Designing a minibinder against a glutaredoxin family protein

The target is a glutaredoxin family protein from Actinomycetota.

Target sequence: MKVTIIGRPGCHLCEVAEGVIKDLILERDIEFEKLSILDDPKLAARYSEEIPVILIDGKVHDIFRVDEKRFLNAIGDGSTR

Starting binder sequence: SIHRLLREINPHVRGDSDLYDRFIDIINAMEDPYEMLRAAYRLLRRARREGAREAVRHLRELVREVERAIAAQ

Modelled complex:
């Protein structure tokens, strides 16, 4: 299972979301990745209006924020290893 | 634009987990306007059933905008 945050430098909401996710996936077998819309024009074209965008295994799970209960529910089925 | 309409819908579906899952389906379908239209209609039907009148209004605008984008191709 892989969790991706799409954001950009200087995005406060992106930083908050990253902190929440890192705390929630601590001690779990979950790969984490952070991508910037500044580094990839395809990401900018798709996501720049919705950052931070949270992907779980390549699919959008949430935008603008991380809801802890919703996120834990989404990862609990596939991340117990 | 479509992005602006999605921002307007968000606060009206965000607090209902079933509606919000259908809203996220629209975000996931944005690269295929026909799939996006199907996802928008699914959310619209559920929002009508639940009496979420503001969500319904913004969703009708979204459906029209996606239909216009399809027709322009």
């Amino acid at each position: 299972m892989k969790v991706t945050i799409i954001g950009r430098p200087g995005c406060h909401l992106c930083e908050v979301a990253e902190g929440v996710i890192k705390d929630l996936i601590l001690e779990r077998d979950i790969e984490f990745e952070k991508l910037s819309i500044l580094d990839d024009p395809k990401l900018a074209a798709r996501y720049s209006e919705e950052i931070p965008v949270i992907l779980i295994d390549g699919k959008v799970h949430d935008i603008f924020r991380v809801d802890e209960k919703r996120f834990l529910n989404a990862i609990g089925d596939g991340s117990t290893r | 634009s479509i992005h602006r309409l999605l921002r307007e819908i968000n606060p009206h579906v965000r607090g209902d987990s079933d509606l919000y899952d259908r809203f996220i389906d629209i975000i996931n379908a944005m690269e295929d306007p026909y799939e996006m239209l199907r996802a928008a209609y699914r959310l619209l039907r559920r929002a009508r059933r639940e009496g979420a009148r503001e969500a319904v209004r913004h969703l009708r605008e979204l459906v029209r905008e996606v239909e216009r984008a399809i027709a322009a191709q």

None of these binders was made or tested; all structures and binding effects are predictions.

Problem: The binder's loop residue E31 lies against the target's R46 and forms a salt bridge with it. Does E31→D improve binding?

Solution: No, it is predicted to be roughly neutral. Aspartate keeps both contacts, so the shorter acid apparently reaches far enough. The starting design stays.

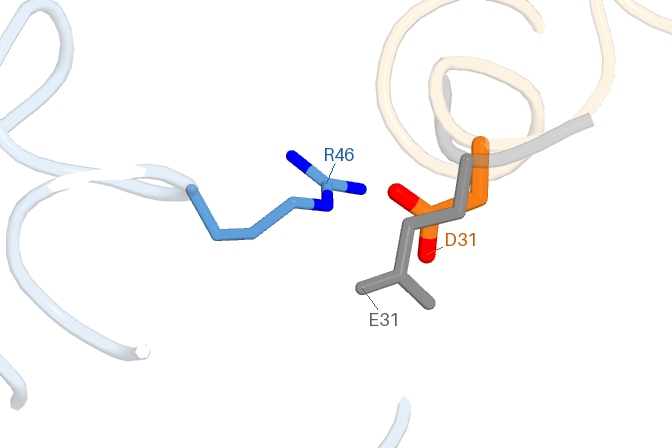
E31→D beside target R46, with the old side chain gray, the new one orange and target residues blue. Throughout, dashed lines are the polar contacts of just the one model drawn; the text counts only contacts that most of the models share.

Problem: Y41, in the binder's third helix, has no lasting contact with the target. How does Y41→K compare with the best design so far?

Solution: Its predicted affinity is far higher, and it is carried forward. K41 makes no lasting contact either, but binder Y20 now rests against target D62, binder I27 reaches target I63, and binder R14 no longer holds its charge near target R65. The effect seems indirect, perhaps through how the helices settle.

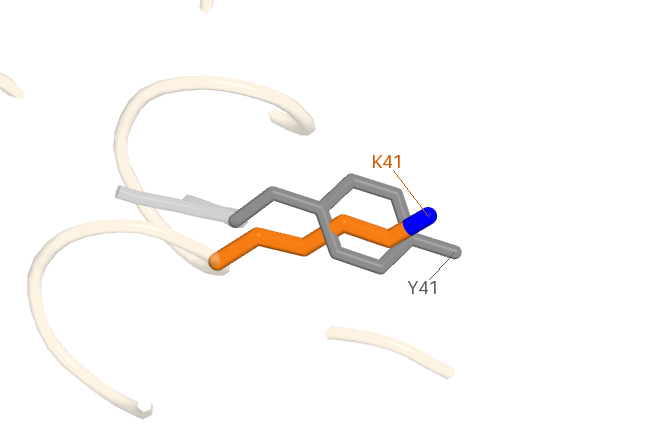
Y41→K, with no target residue close enough to draw.

Problem: Binder D21 forms a salt bridge with target R70. Binder N28, also in the second helix, touches target K59 and V60 and hydrogen-bonds to the V60 backbone, while binder E31 pairs with target R46. Would D21→A, N28→A and E31→I together help or hurt?

Solution: They are predicted to hurt greatly. Both salt bridges and the bond to V60 vanish, although A28 still touches V60 and gains a backbone hydrogen bond to R46, and I31 leans on R46. Losing these polar partnerships probably matters, but the blame cannot be divided.

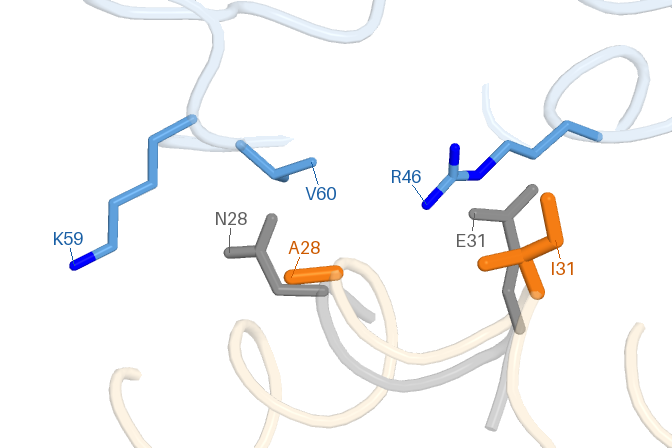
N28→A and E31→I with target R46, K59 and V60.

Problem: Binder E31 still lies against target R46 in a salt bridge. With K41 in place, does E31→D improve binding?

Solution: No, computed binding is about the same, and E31 stays. Aspartate gives up the close packing but keeps the salt bridge, suggesting that charge matters more here.

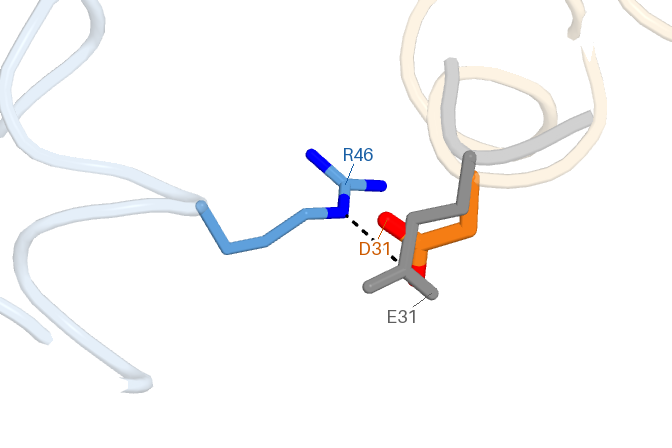
E31→D beside target R46.

Problem: Binder H3, in the first helix, touches target E49 and hydrogen-bonds to E50. Binder F23, in the second, touches target I63, and binder E31 pairs with target R46. How does a candidate with H3→F, F23→A and E31→K compare?

Solution: It falls far short in predicted affinity, and the binder cannot be placed reliably. Phenylalanine lacks histidine's hydrogen-bonding groups, alanine offers little nonpolar surface, and lysine could repel R46. Any of these might contribute.

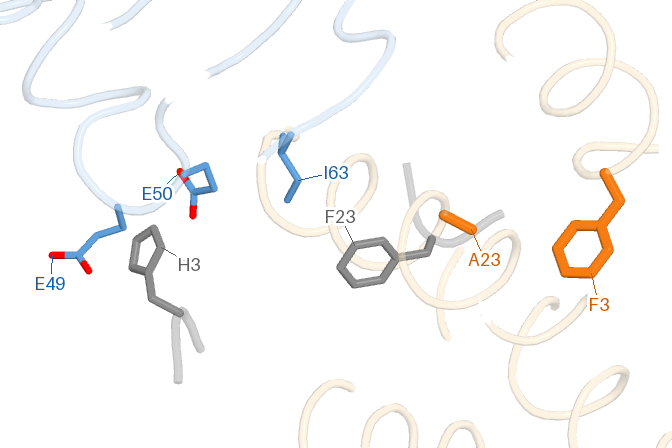
H3→F and F23→A laid onto the earlier design's pose, with target E49, E50 and I63.

Problem: P33, in the binder's third helix, makes no persistent target contact. Would P33→S help or hurt?

Solution: It is predicted to help, and this becomes the best design so far. Serine also stays off the target. Elsewhere, binder I24 gains contact with target D62, and binder R14 settles against target R65 despite their like charges. Replacing rigid proline may let the backbone adjust, though the contacts do not establish this.

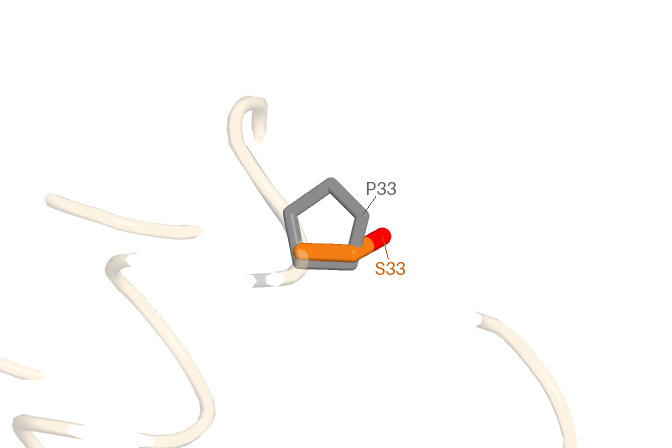
P33→S, with no target residue near enough to show.

Problem: I24, in the binder's second helix, rests on the target's strand residues V60, H61 and D62. Does I24→Q improve binding?

Solution: No, predicted binding is much worse, with no dependable placement of the binder. Isoleucine's compact, nonpolar branch probably fits this strand in a way that flexible, polar glutamine cannot.

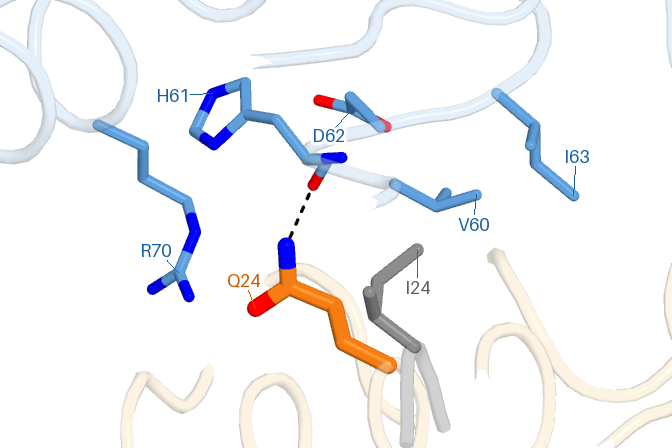
I24→Q with target V60, H61, D62, I63 and R70.

Problem: Binder E31 keeps its packing and salt bridge with target R46. How does E31→D compare now that S33 is present?

Solution: It closely matches the best design so far in predicted affinity and is not adopted. Again only the salt bridge remains, and that seems sufficient.

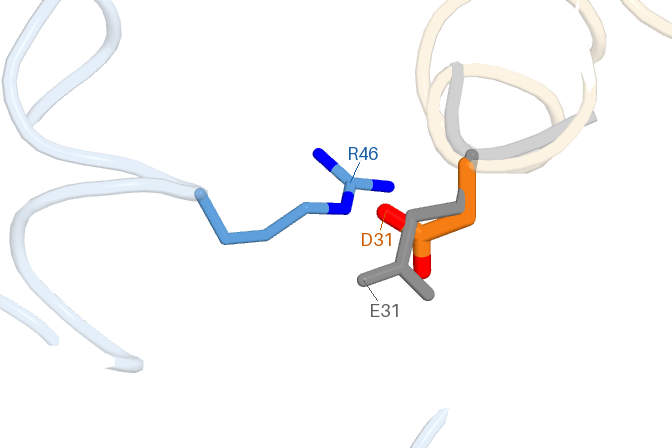
E31→D next to target R46.

Problem: Binder R7, in the first helix, forms a salt bridge with target E49 and touches F64. In the second helix, I24 covers target V60 through D62, and M30 grazes target E50. Would R7→T, I24→H and M30→F help or hurt?

Solution: They are expected to hurt badly, and the binding arrangement becomes uncertain. Threonine cannot form arginine's salt bridge, and histidine puts another polar group at position 24. Both are plausible causes, but neither can be separated from the bulkier F30.

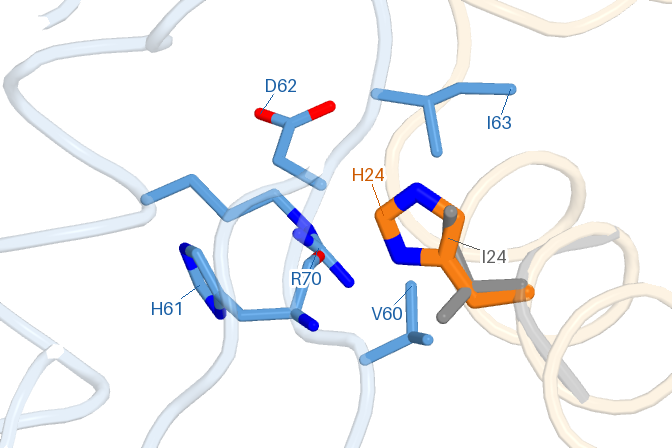
I24→H laid onto the earlier design's pose, with target V60 through I63 and R70.

Problem: Binder H3 lies against target E49 and hydrogen-bonds to E50, both acidic loop residues. Does H3→R improve binding?

Solution: No, it makes predicted binding much worse. Arginine keeps the E49 contact and forms a salt bridge with E50, while binder I24 loses target D62. The longer side chain may shift the binder, but these contacts hardly explain so large a drop.

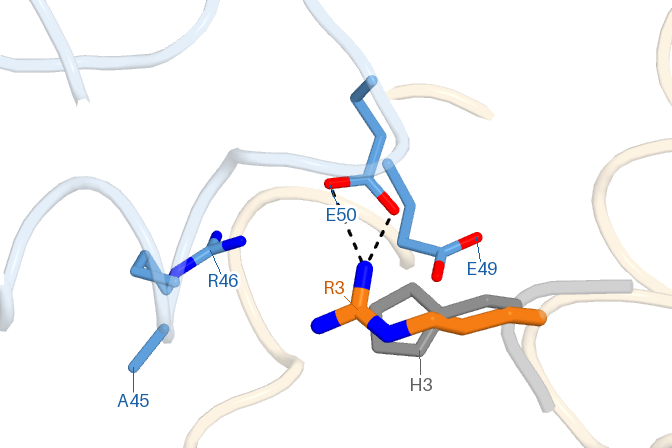
H3→R with target A45, R46, E49 and E50.

Problem: Binder loop residue R14 leans on target R65, and binder F23 touches target I63. Binder N28 touches target K59 and V60, bonding to the V60 backbone. How does a candidate with R14→K, F23→W and N28→Q compare?

Solution: Its modelled affinity is far lower. W23 and Q28 preserve their predecessors' contacts, but K14 comes away from the target. Binder N10, I24 and I27 also lose target F64, H61 and V60, respectively. These chemically similar replacements seem to loosen the whole fit, with no single culprit identifiable.

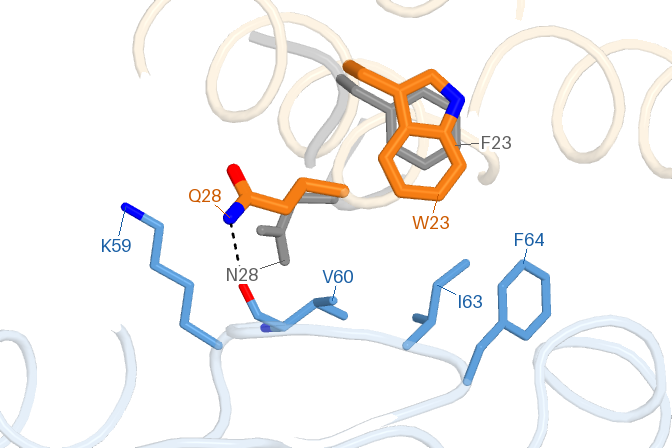
N28→Q and F23→W with target K59, V60, I63 and F64.

Problem: H12 and R22, in the binder's first and second helices, have no lasting target contacts, while binder E31 pairs with target R46. Would H12→E, R22→L and E31→D help or hurt?

Solution: They are predicted to help, and all three are carried forward. D31 keeps both contacts with R46, and E12 and L22 stay off the target. Binder R14 gains a salt bridge with target D62 and hydrogen bonds to the backbone of I63 and R65, which may account for the improvement. E31→D alone is neutral in earlier designs, hinting that the other substitutions matter, but neither is tested separately.

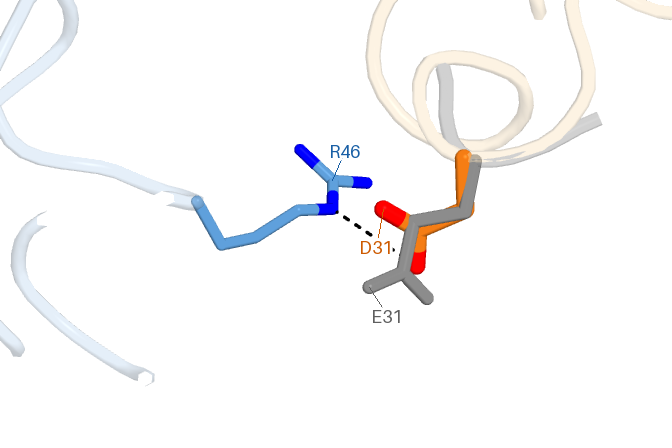
E31→D alongside target R46.

Problem: Binder R14 now forms salt bridges with target D62 and D67 alongside its backbone bonds. Binder I27, in the second helix, touches target V60 and I63 and makes a backbone hydrogen bond to R46, the partner of binder D31. Does combining R14→K, I27→W and D31→W improve binding?

Solution: No, computed binding is much worse. K14 holds no lasting contact, and W31 only brushes R46. W27 touches target E50, V60 and I63 but loses the backbone bond, and binder F23 leaves I63. Lost polar contacts and crowding by tryptophan could both contribute.

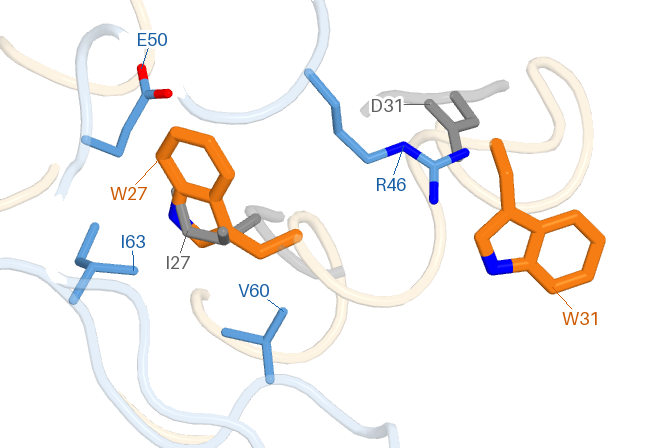
I27→W and D31→W with target R46, E50, V60 and I63.

Problem: Binder R14 ties together target D62, D67 and the backbone of I63 and R65, while lying near R65's positive charge. How does R14→V compare with the best design so far?

Solution: It falls short in predicted affinity. Valine just grazes R65, and binder R7 loses target F64. Removing the like charge apparently does not repay the lost salt bridges and hydrogen bonds.

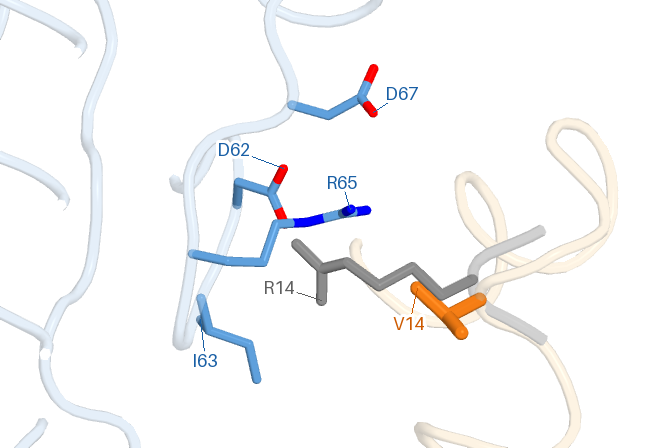
R14→V with target D62, I63, R65 and D67.

Problem: Binder M30 makes only glancing contact with target R46 and E50. Would M30→K help or hurt?

Solution: It is predicted to hurt. Lysine gains a salt bridge with E50 and a hydrogen bond to the R46 backbone, but binder I27 loses its own bond to R46, and binder D31 no longer lies snugly against that arginine. The new contacts seem to displace more useful ones.

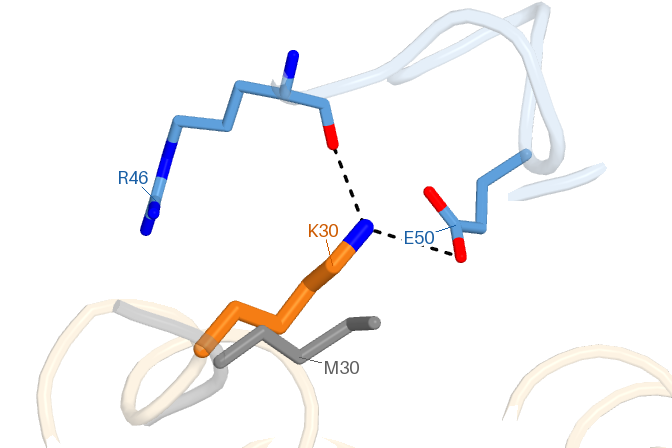
M30→K with target R46 and E50.

Problem: Y20, in the binder's second helix, hydrogen-bonds to target D62 and rests against D62 and R70. Binder I24 touches target V60 and H61, and binder D31 pairs with target R46. Does combining Y20→K, I24→Y and D31→Q improve binding?

Solution: No, predicted binding is far worse, and no trustworthy placement emerges. Lysine could be repelled by R70, tyrosine may be too large for position 24, and glutamine lacks the charge to pair with R46. Their separate effects are unknown.

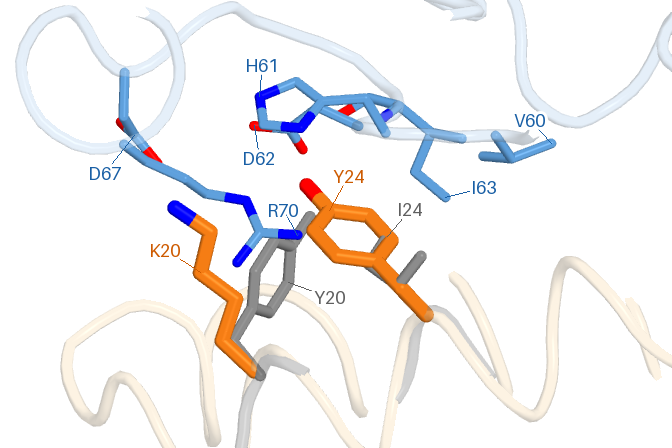
I24→Y and Y20→K laid onto the earlier design's pose, with target V60 through I63, D67 and R70.

Problem: Binder R14 bonds to target D62, D67 and the backbone of I63 and R65. How does R14→I compare?

Solution: Its expected affinity is far lower. Isoleucine makes no lasting contact, and binder N10 loses target F64. Like valine, it cannot supply arginine's polar bonds, though the contacts do not explain why it fares worse.

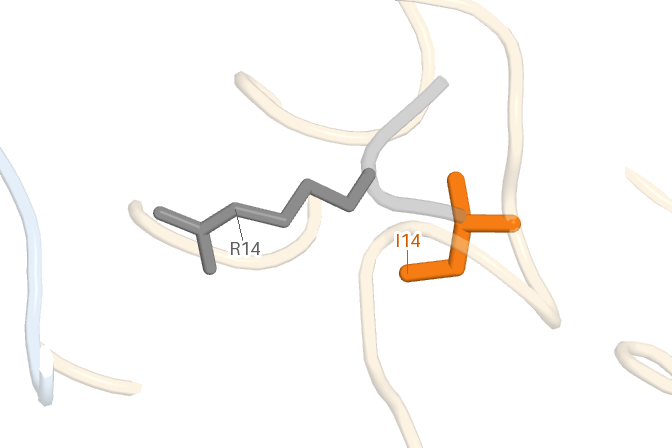
R14→I, with the old binder laid onto the new pose and no target residue close enough to draw.

The best design overall carries H12→E, R22→L, E31→D, P33→S and Y41→K. It is predicted to bind far better than the starting design, with a confidently modelled interface.

Final binder sequence: SIHRLLREINPEVRGDSDLYDLFIDIINAMDDSYEMLRAAKRLLRRARREGAREAVRHLRELVREVERAIAAQ

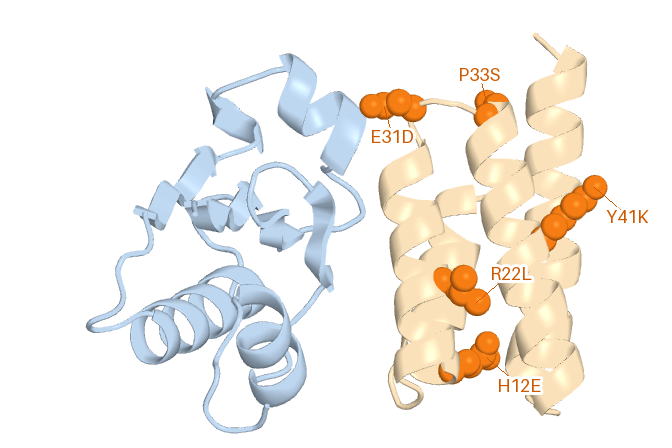
The final complex, with the target pale blue, the binder pale orange and side chains that differ from the start as orange spheres.

Against this target, the predictions favor a binder that covers the V60–I63 strand with nonpolar side chains: isoleucine at 24 and 27, and phenylalanine at 23. Around these, binder Y20 hydrogen-bonds to target D62, and binder N28 to the target's V60 backbone. Acids at binder positions 21 and 31 meet target R70 and R46, with either aspartate or glutamate serving at 31. Binder H3, R7 and N10 engage target E49, E50 and F64, and binder position 14 favors arginine, whose broad, charged tip can bond to several target groups at once.

The predictions argue against glutamine at binder position 24, valine or isoleucine at 14, and adding positive charge at 3 or 30 to reach target E50. Support for the residues at 7, 20, 21, 23, 27 and 28 is less direct, since they change only in combinations, and N10 is never varied. Positions off the interface also deserve attention, because every predicted gain involves a substitution there.